# Tuning a helical minibinder against a biotin carboxyl carrier protein

The target was the biotin carboxyl carrier protein subunit of a bacterial acetyl-CoA carboxylase.

Target sequence: MSGMPIEVDHRPFTLEYEGSLGGGSQRTTTRTSDSSNKASSPAPSNVPGGVAAQLSGKVLRVEAKVGDTVETGQLLLVLEAMKMENEINAPKDGTVKEVSVTEGAQVSEGEILVILE

Starting binder, 93 residues: SHHVSRRELRRALRRLIRFLRRQMRRFPKYRREIEEAIGYLEDMEGAEEVPQRLARKFRKMANAVDDDYPEADLAQLLRYIGRLYEEFLRANQ

The site centred on the target's M82, K83 and M84, together with Q54, L55, S56 and E109. The binder met it with helix 3, helix 4 and the loop between them. Binder M61 lay against target M84, while binder Y80 covered target L55 and both methionines.

All structures and outcomes here were computed, so they are plausible estimates rather than measurements. Each design made replacements in the baseline, the best binder up to that point.

## 1. Q52E and V65I

Neither Q52 in helix 3 nor V65 in the following loop had steady contact with the target. The model rated the design about as likely to bind as the start, which remained the baseline. Both new residues stayed clear too, though the pose shifted and binder P70 met target K83.

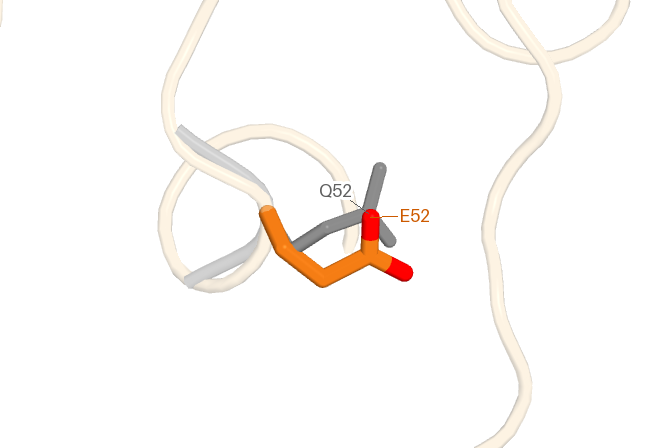
Q52E, with no target residue near enough to draw; close-ups show old side chains in gray, new ones in orange and target residues in blue. These views use one predicted model apiece and draw its polar contacts as dashes; a bond that most other predictions lack is treated as absent in the text.

## 2. L77R and R83I

In helix 4, L77 rested on target M82, and R83 lay against target Q54 and hydrogen-bonded to its backbone. This pair was less likely to bind, by the model, and was dropped. R77 added a bond to target M82's backbone, but I83 could only pack against Q54, and binder D66 lost its salt bridge to target K83. Those polar losses may have outweighed the gains.

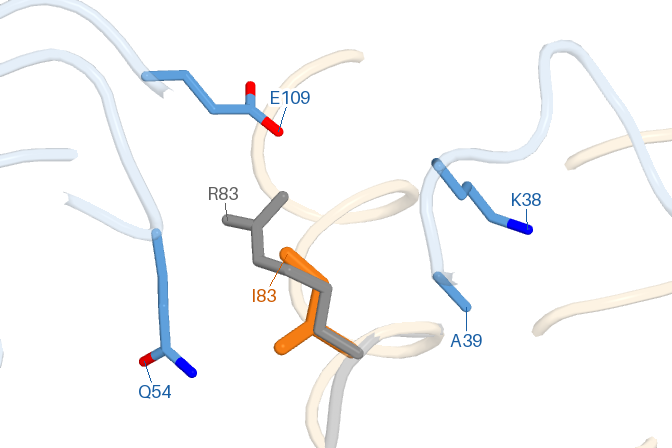
R83I with target Q54 and E109.

## 3. L77Y and R83I

The same contacts, with target M82 and Q54, were involved. Again the model found binding less likely, and the baseline stood. Y77 and I83 packed on those partners, but binder Y80 left target M84. The isoleucine, unable to hydrogen-bond through its side chain, was a suspect common to both designs, though never tested alone.

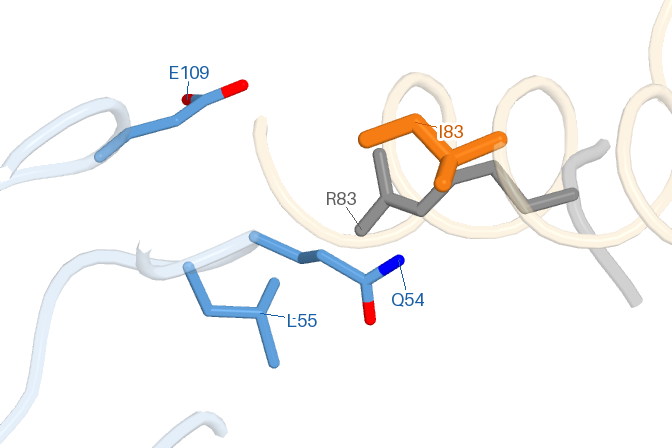
R83I with target Q54, L55 and E109.

## 4. R53Y and L77M

R53 in helix 3 had no steady partner, while L77 touched target M82. The design was more likely to bind, by the model, and became the baseline. In a different pose, Y53 reached target N89 and M77 kept hold of M82. Flexible, unbranched methionine may fit well there, but either replacement could have been responsible.

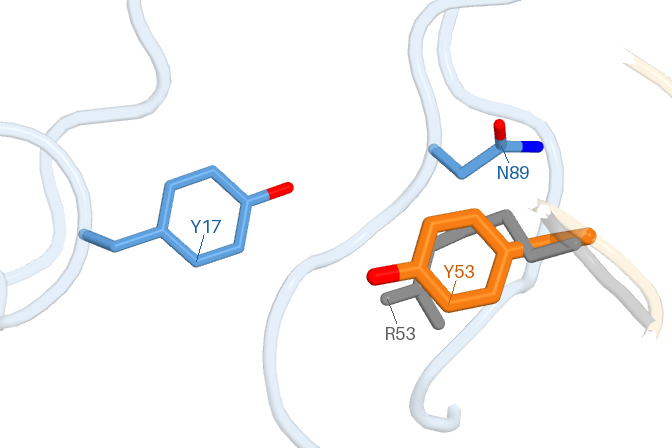
R53Y with target Y17 and N89.

## 5. L20Y and E49V

L20 in helix 1 and E49 in a loop both lay outside the interface. Predicted binding became more likely, and both replacements were carried forward. Neither new residue engaged the target, but the pose shifted and binder K60 met target E85. Any benefit was presumably indirect.

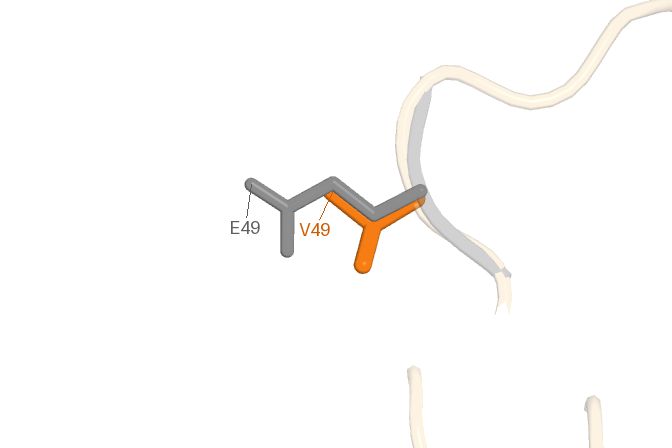
E49V, with no target residue near enough to draw.

## 6. R79K and R90H

In helix 4, R79 formed a salt bridge with target E109, and R90 had no steady contact. The modelled likelihood of binding hardly moved, so neither was kept. K79 preserved the bridge, suggesting that either positive side chain could serve, although binder R83 stopped packing on target Q54 and E109.

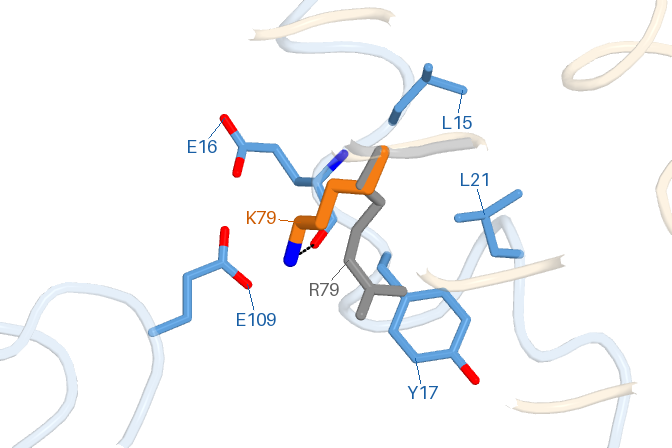
R79K with target E109 and nearby L15, E16 and Y17.

## 7. K57M and R79W

K57 in helix 3 hydrogen-bonded to target N89 and the backbone of target E87, while R79 paired with target E109. The model judged this design far less likely to bind, and it was discarded. The binder adopted another pose, with M57 on target M84 and W79 on target L55 and E109. Greasy contacts apparently could not make up for the polar anchors removed from both helices.

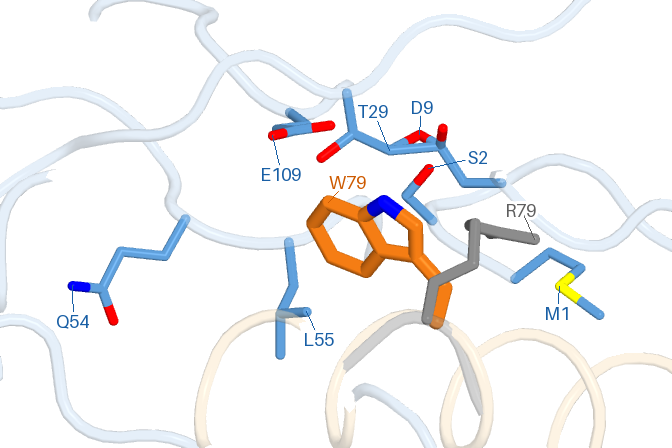
R79W with target residues including Q54, L55 and E109.

## 8. Y40G and K60Q

Y40 in helix 2 had no steady target contact; K60 in helix 3 lay across target M84 and E85. Binding was far less likely, by the model, and the baseline held. Q60 still touched M84 and bonded to E85's backbone, but binder Y53 and K57 lost target N89, and binder R56 lost its salt bridge to target E87. Glycine may have weakened helix 2, or the charge at position 60 may have been missed.

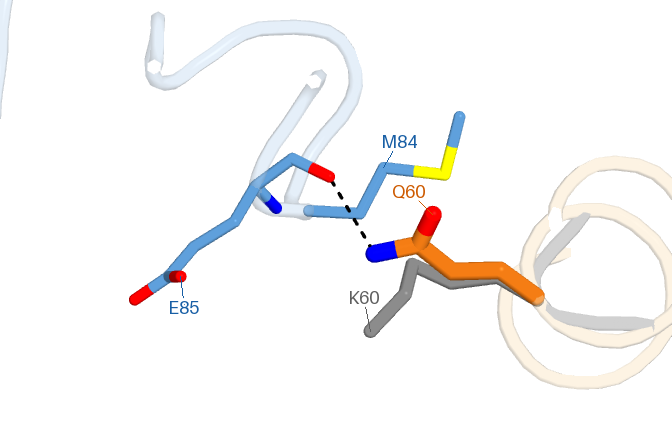
K60Q with target M84 and E85.

## 9. D43R and R83H

D43 in helix 2 was off the interface, whereas R83 now packed on target Q54 and E109 and formed a salt bridge with the latter. The model made this design more likely to bind, and it became the baseline. H83 stayed on Q54 and hydrogen-bonded to E109, while binder K57 settled against target E87. A compact polar ring may suit this spot, though R43 could have helped without touching the target.

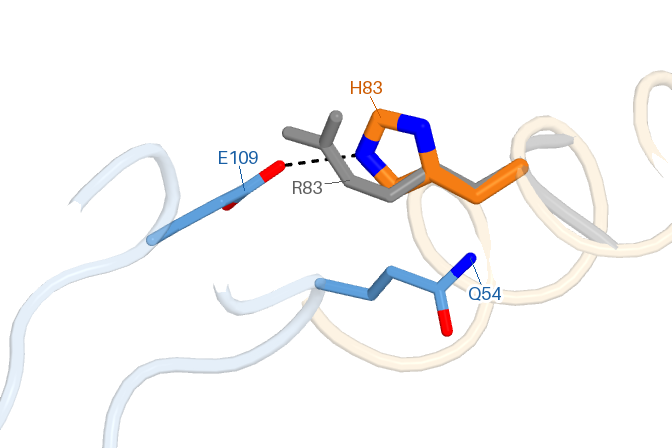
R83H with target Q54 and E109.

## 10. H83R and E86R

H83 contacted target Q54 and E109; E86, further along helix 4, had no steady partner. The result was far less likely to bind, by the model, and was set aside. In a different pose, R83 regained its salt bridge and R86 grazed target F13. Earlier baselines had tolerated R83, so crowding another positive charge beside it may have added to the cost.

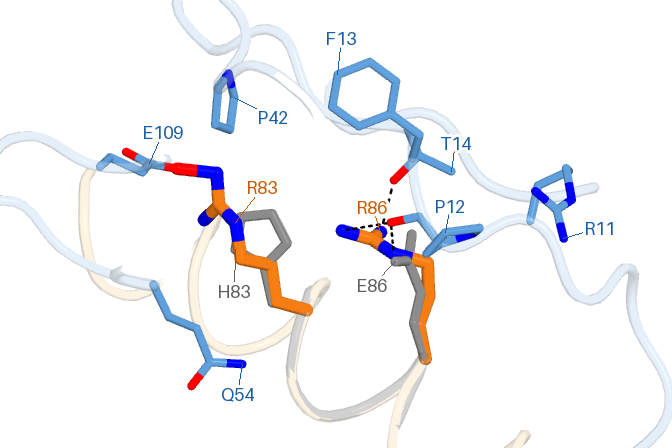
H83R and E86R with target residues including F13, Q54 and E109.

## 11. P28S and K60Y

The loop residue P28 made no steady contact, while K60 touched target M84 and E85. The predicted chance of binding fell, leaving the baseline in place. Y60 turned to target E87, packing and hydrogen-bonding there. Leaving M84 and E85 may have hurt, as might loosening the loop by removing proline.

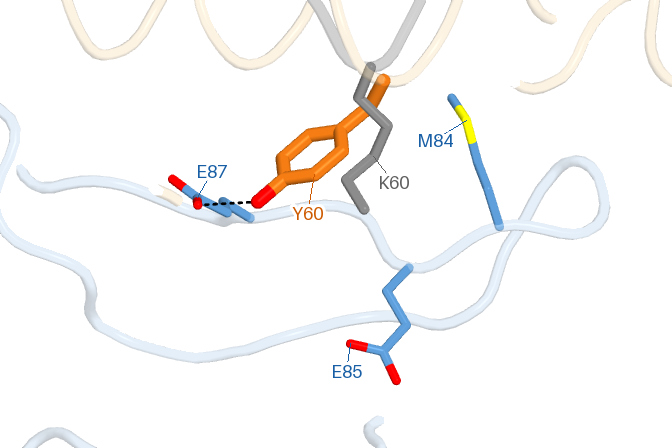
K60Y with target M84, E85 and E87.

## 12. K29N and G82D

Neither K29 in a loop nor G82 in helix 4 engaged the target. By the model, binding was about equally likely, and the baseline stayed. The pose differed, yet D82 only brushed target R27 and N29 found no partner.

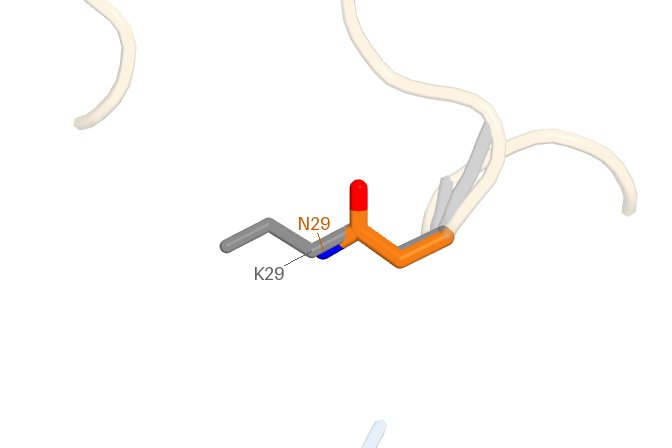
K29N, with no target residue near enough to draw.

## 13. E36D and Y69F

E36 in helix 2 had no steady contact, and the loop residue Y69 hydrogen-bonded to target M82's backbone. The model saw essentially no change in the chance of binding, and neither was adopted. F69, lacking the hydroxyl, lost contact, binder Q76 came off target M82, and D36 skimmed target T14. The tyrosine's bond therefore seemed dispensable.

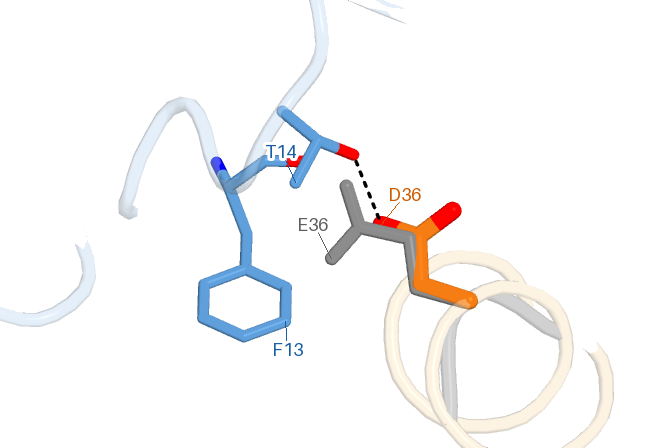
E36D with target F13 and T14.

## 14. Y53D and E87Y

Y53 rested on target G73 and N89, and the binder's E87 in helix 4 hydrogen-bonded to target Q54. This design was about as likely to bind, by the model, and was not kept. D53 retained both partners, while Y87 lightly touched target T72 and G73. Position 53 evidently did not require an aromatic ring.

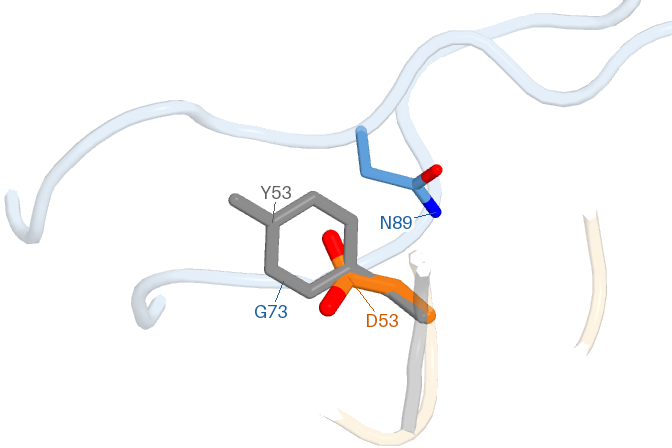
Y53D with target G73 and N89.

## 15. Q76L and R79K

Q76 in helix 4 packed on target L55 and M82 and hydrogen-bonded to target S56's backbone; R79 paired with target E109. The model rated binding less likely, so the baseline remained. K79 kept the bridge and reached target F13 and L15, while L76 kept the packing but lost the hydrogen bond. Since design 6 had tolerated K79, that missing bond was the likelier cause.

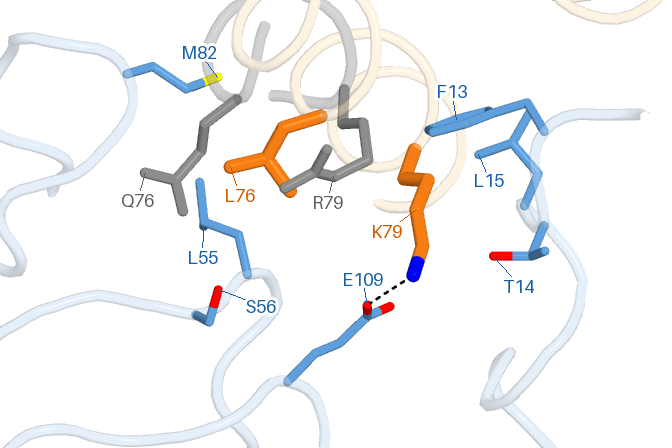
Q76L and R79K with target residues including L55, S56, M82 and E109.

## 16. L78V and G82A

L78 and G82, both in helix 4, had no steady target contacts. The predicted likelihood of binding stayed level, and the baseline was retained. These modest changes in size brought no new contacts at either position.

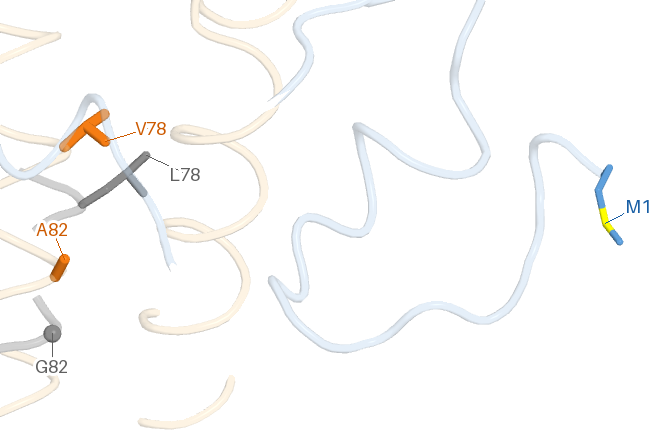
L78V and G82A with target M1.

## 17. R43Q and K60R

R43 lay outside the interface, and K60 spanned target M84 and E85. Binding was neither clearly more nor less likely, by the model, so nothing was carried forward. R60 packed on M84 and bonded to E85's backbone. Q60 had done likewise, which hinted that keeping the charge mattered, although the accompanying replacements differed.

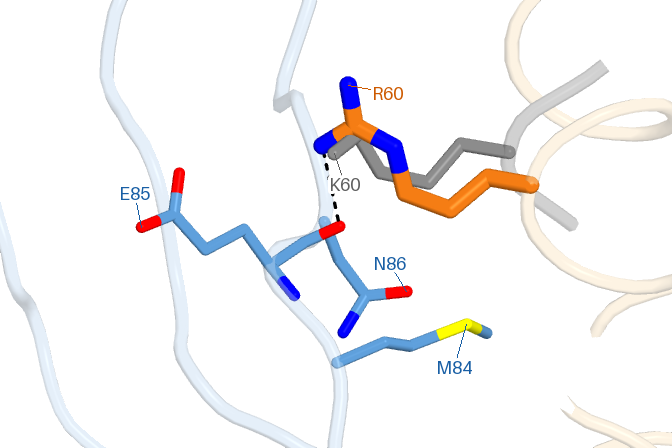
K60R with target M84, E85 and N86.

## 18. M77F and G82H

M77 lay against target M82, while binder G82 had no steady partner. The model found this design far less likely to bind, and it was dropped. F77 touched both target M82 and M84, but binder Y69 lost its backbone bond, and H82 made no steady contact. Design 13 had tolerated losing that bond, so a rigid ring crowding position 77 seemed a better explanation, though H82 could not be cleared.

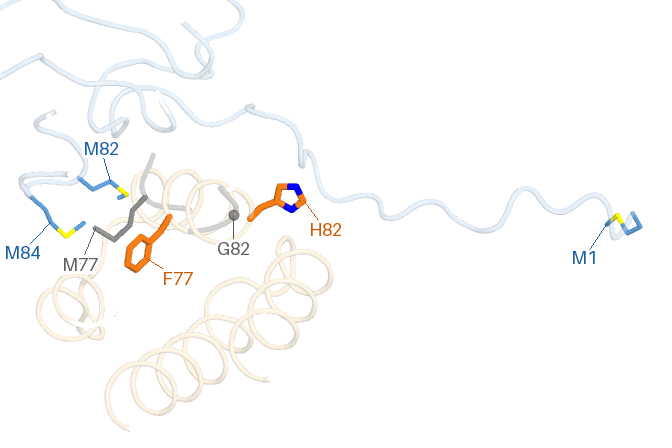
M77F and G82H with target M1, M82 and M84.

## What the target wants from a binder

Design 9 was the best overall, carrying L20Y, D43R, E49V, R53Y, L77M and R83H. By the model it was far more likely to bind than the start, with a confidently predicted interface.

Final binder: SHHVSRRELRRALRRLIRFYRRQMRRFPKYRREIEEAIGYLERMEGAEVVPQYLARKFRKMANAVDDDYPEADLAQMLRYIGHLYEEFLRANQ

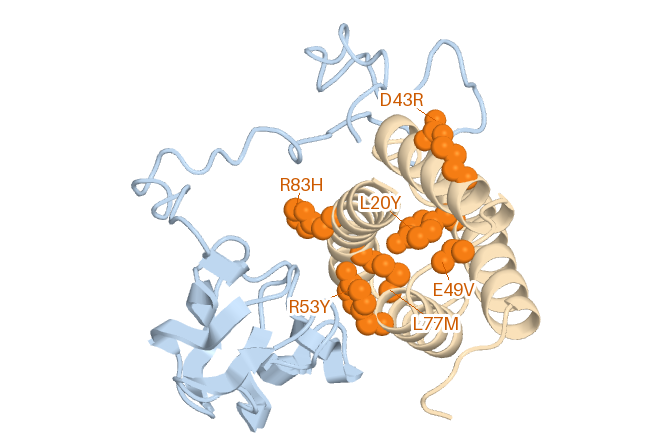
The final complex, with the target pale blue, the binder pale orange and side chains that differ from the start as orange spheres.

The predictions favored a hydrophobic centre, with binder M61, M77 and Y80 covering target L55, M82 and M84. Position 77 did best with methionine; designs placing arginine or an aromatic ring there fared worse.

Around that centre they favored polar partners. On helix 4, these were Q76 for target S56's backbone, arginine or lysine at 79 for target E109, and histidine at 83 for target Q54 and E109. On helix 3, they were R56 and K57 facing target E87, with K57 also reaching N89, and lysine or arginine at 60 beside target M84 and E85. Positions 53 and 69 looked more forgiving.

Although every replacement was tested in a pair, the predictions argued against trading those polar anchors for hydrophobic side chains and, more tentatively, against glycine at 40 or arginines at both 83 and 86.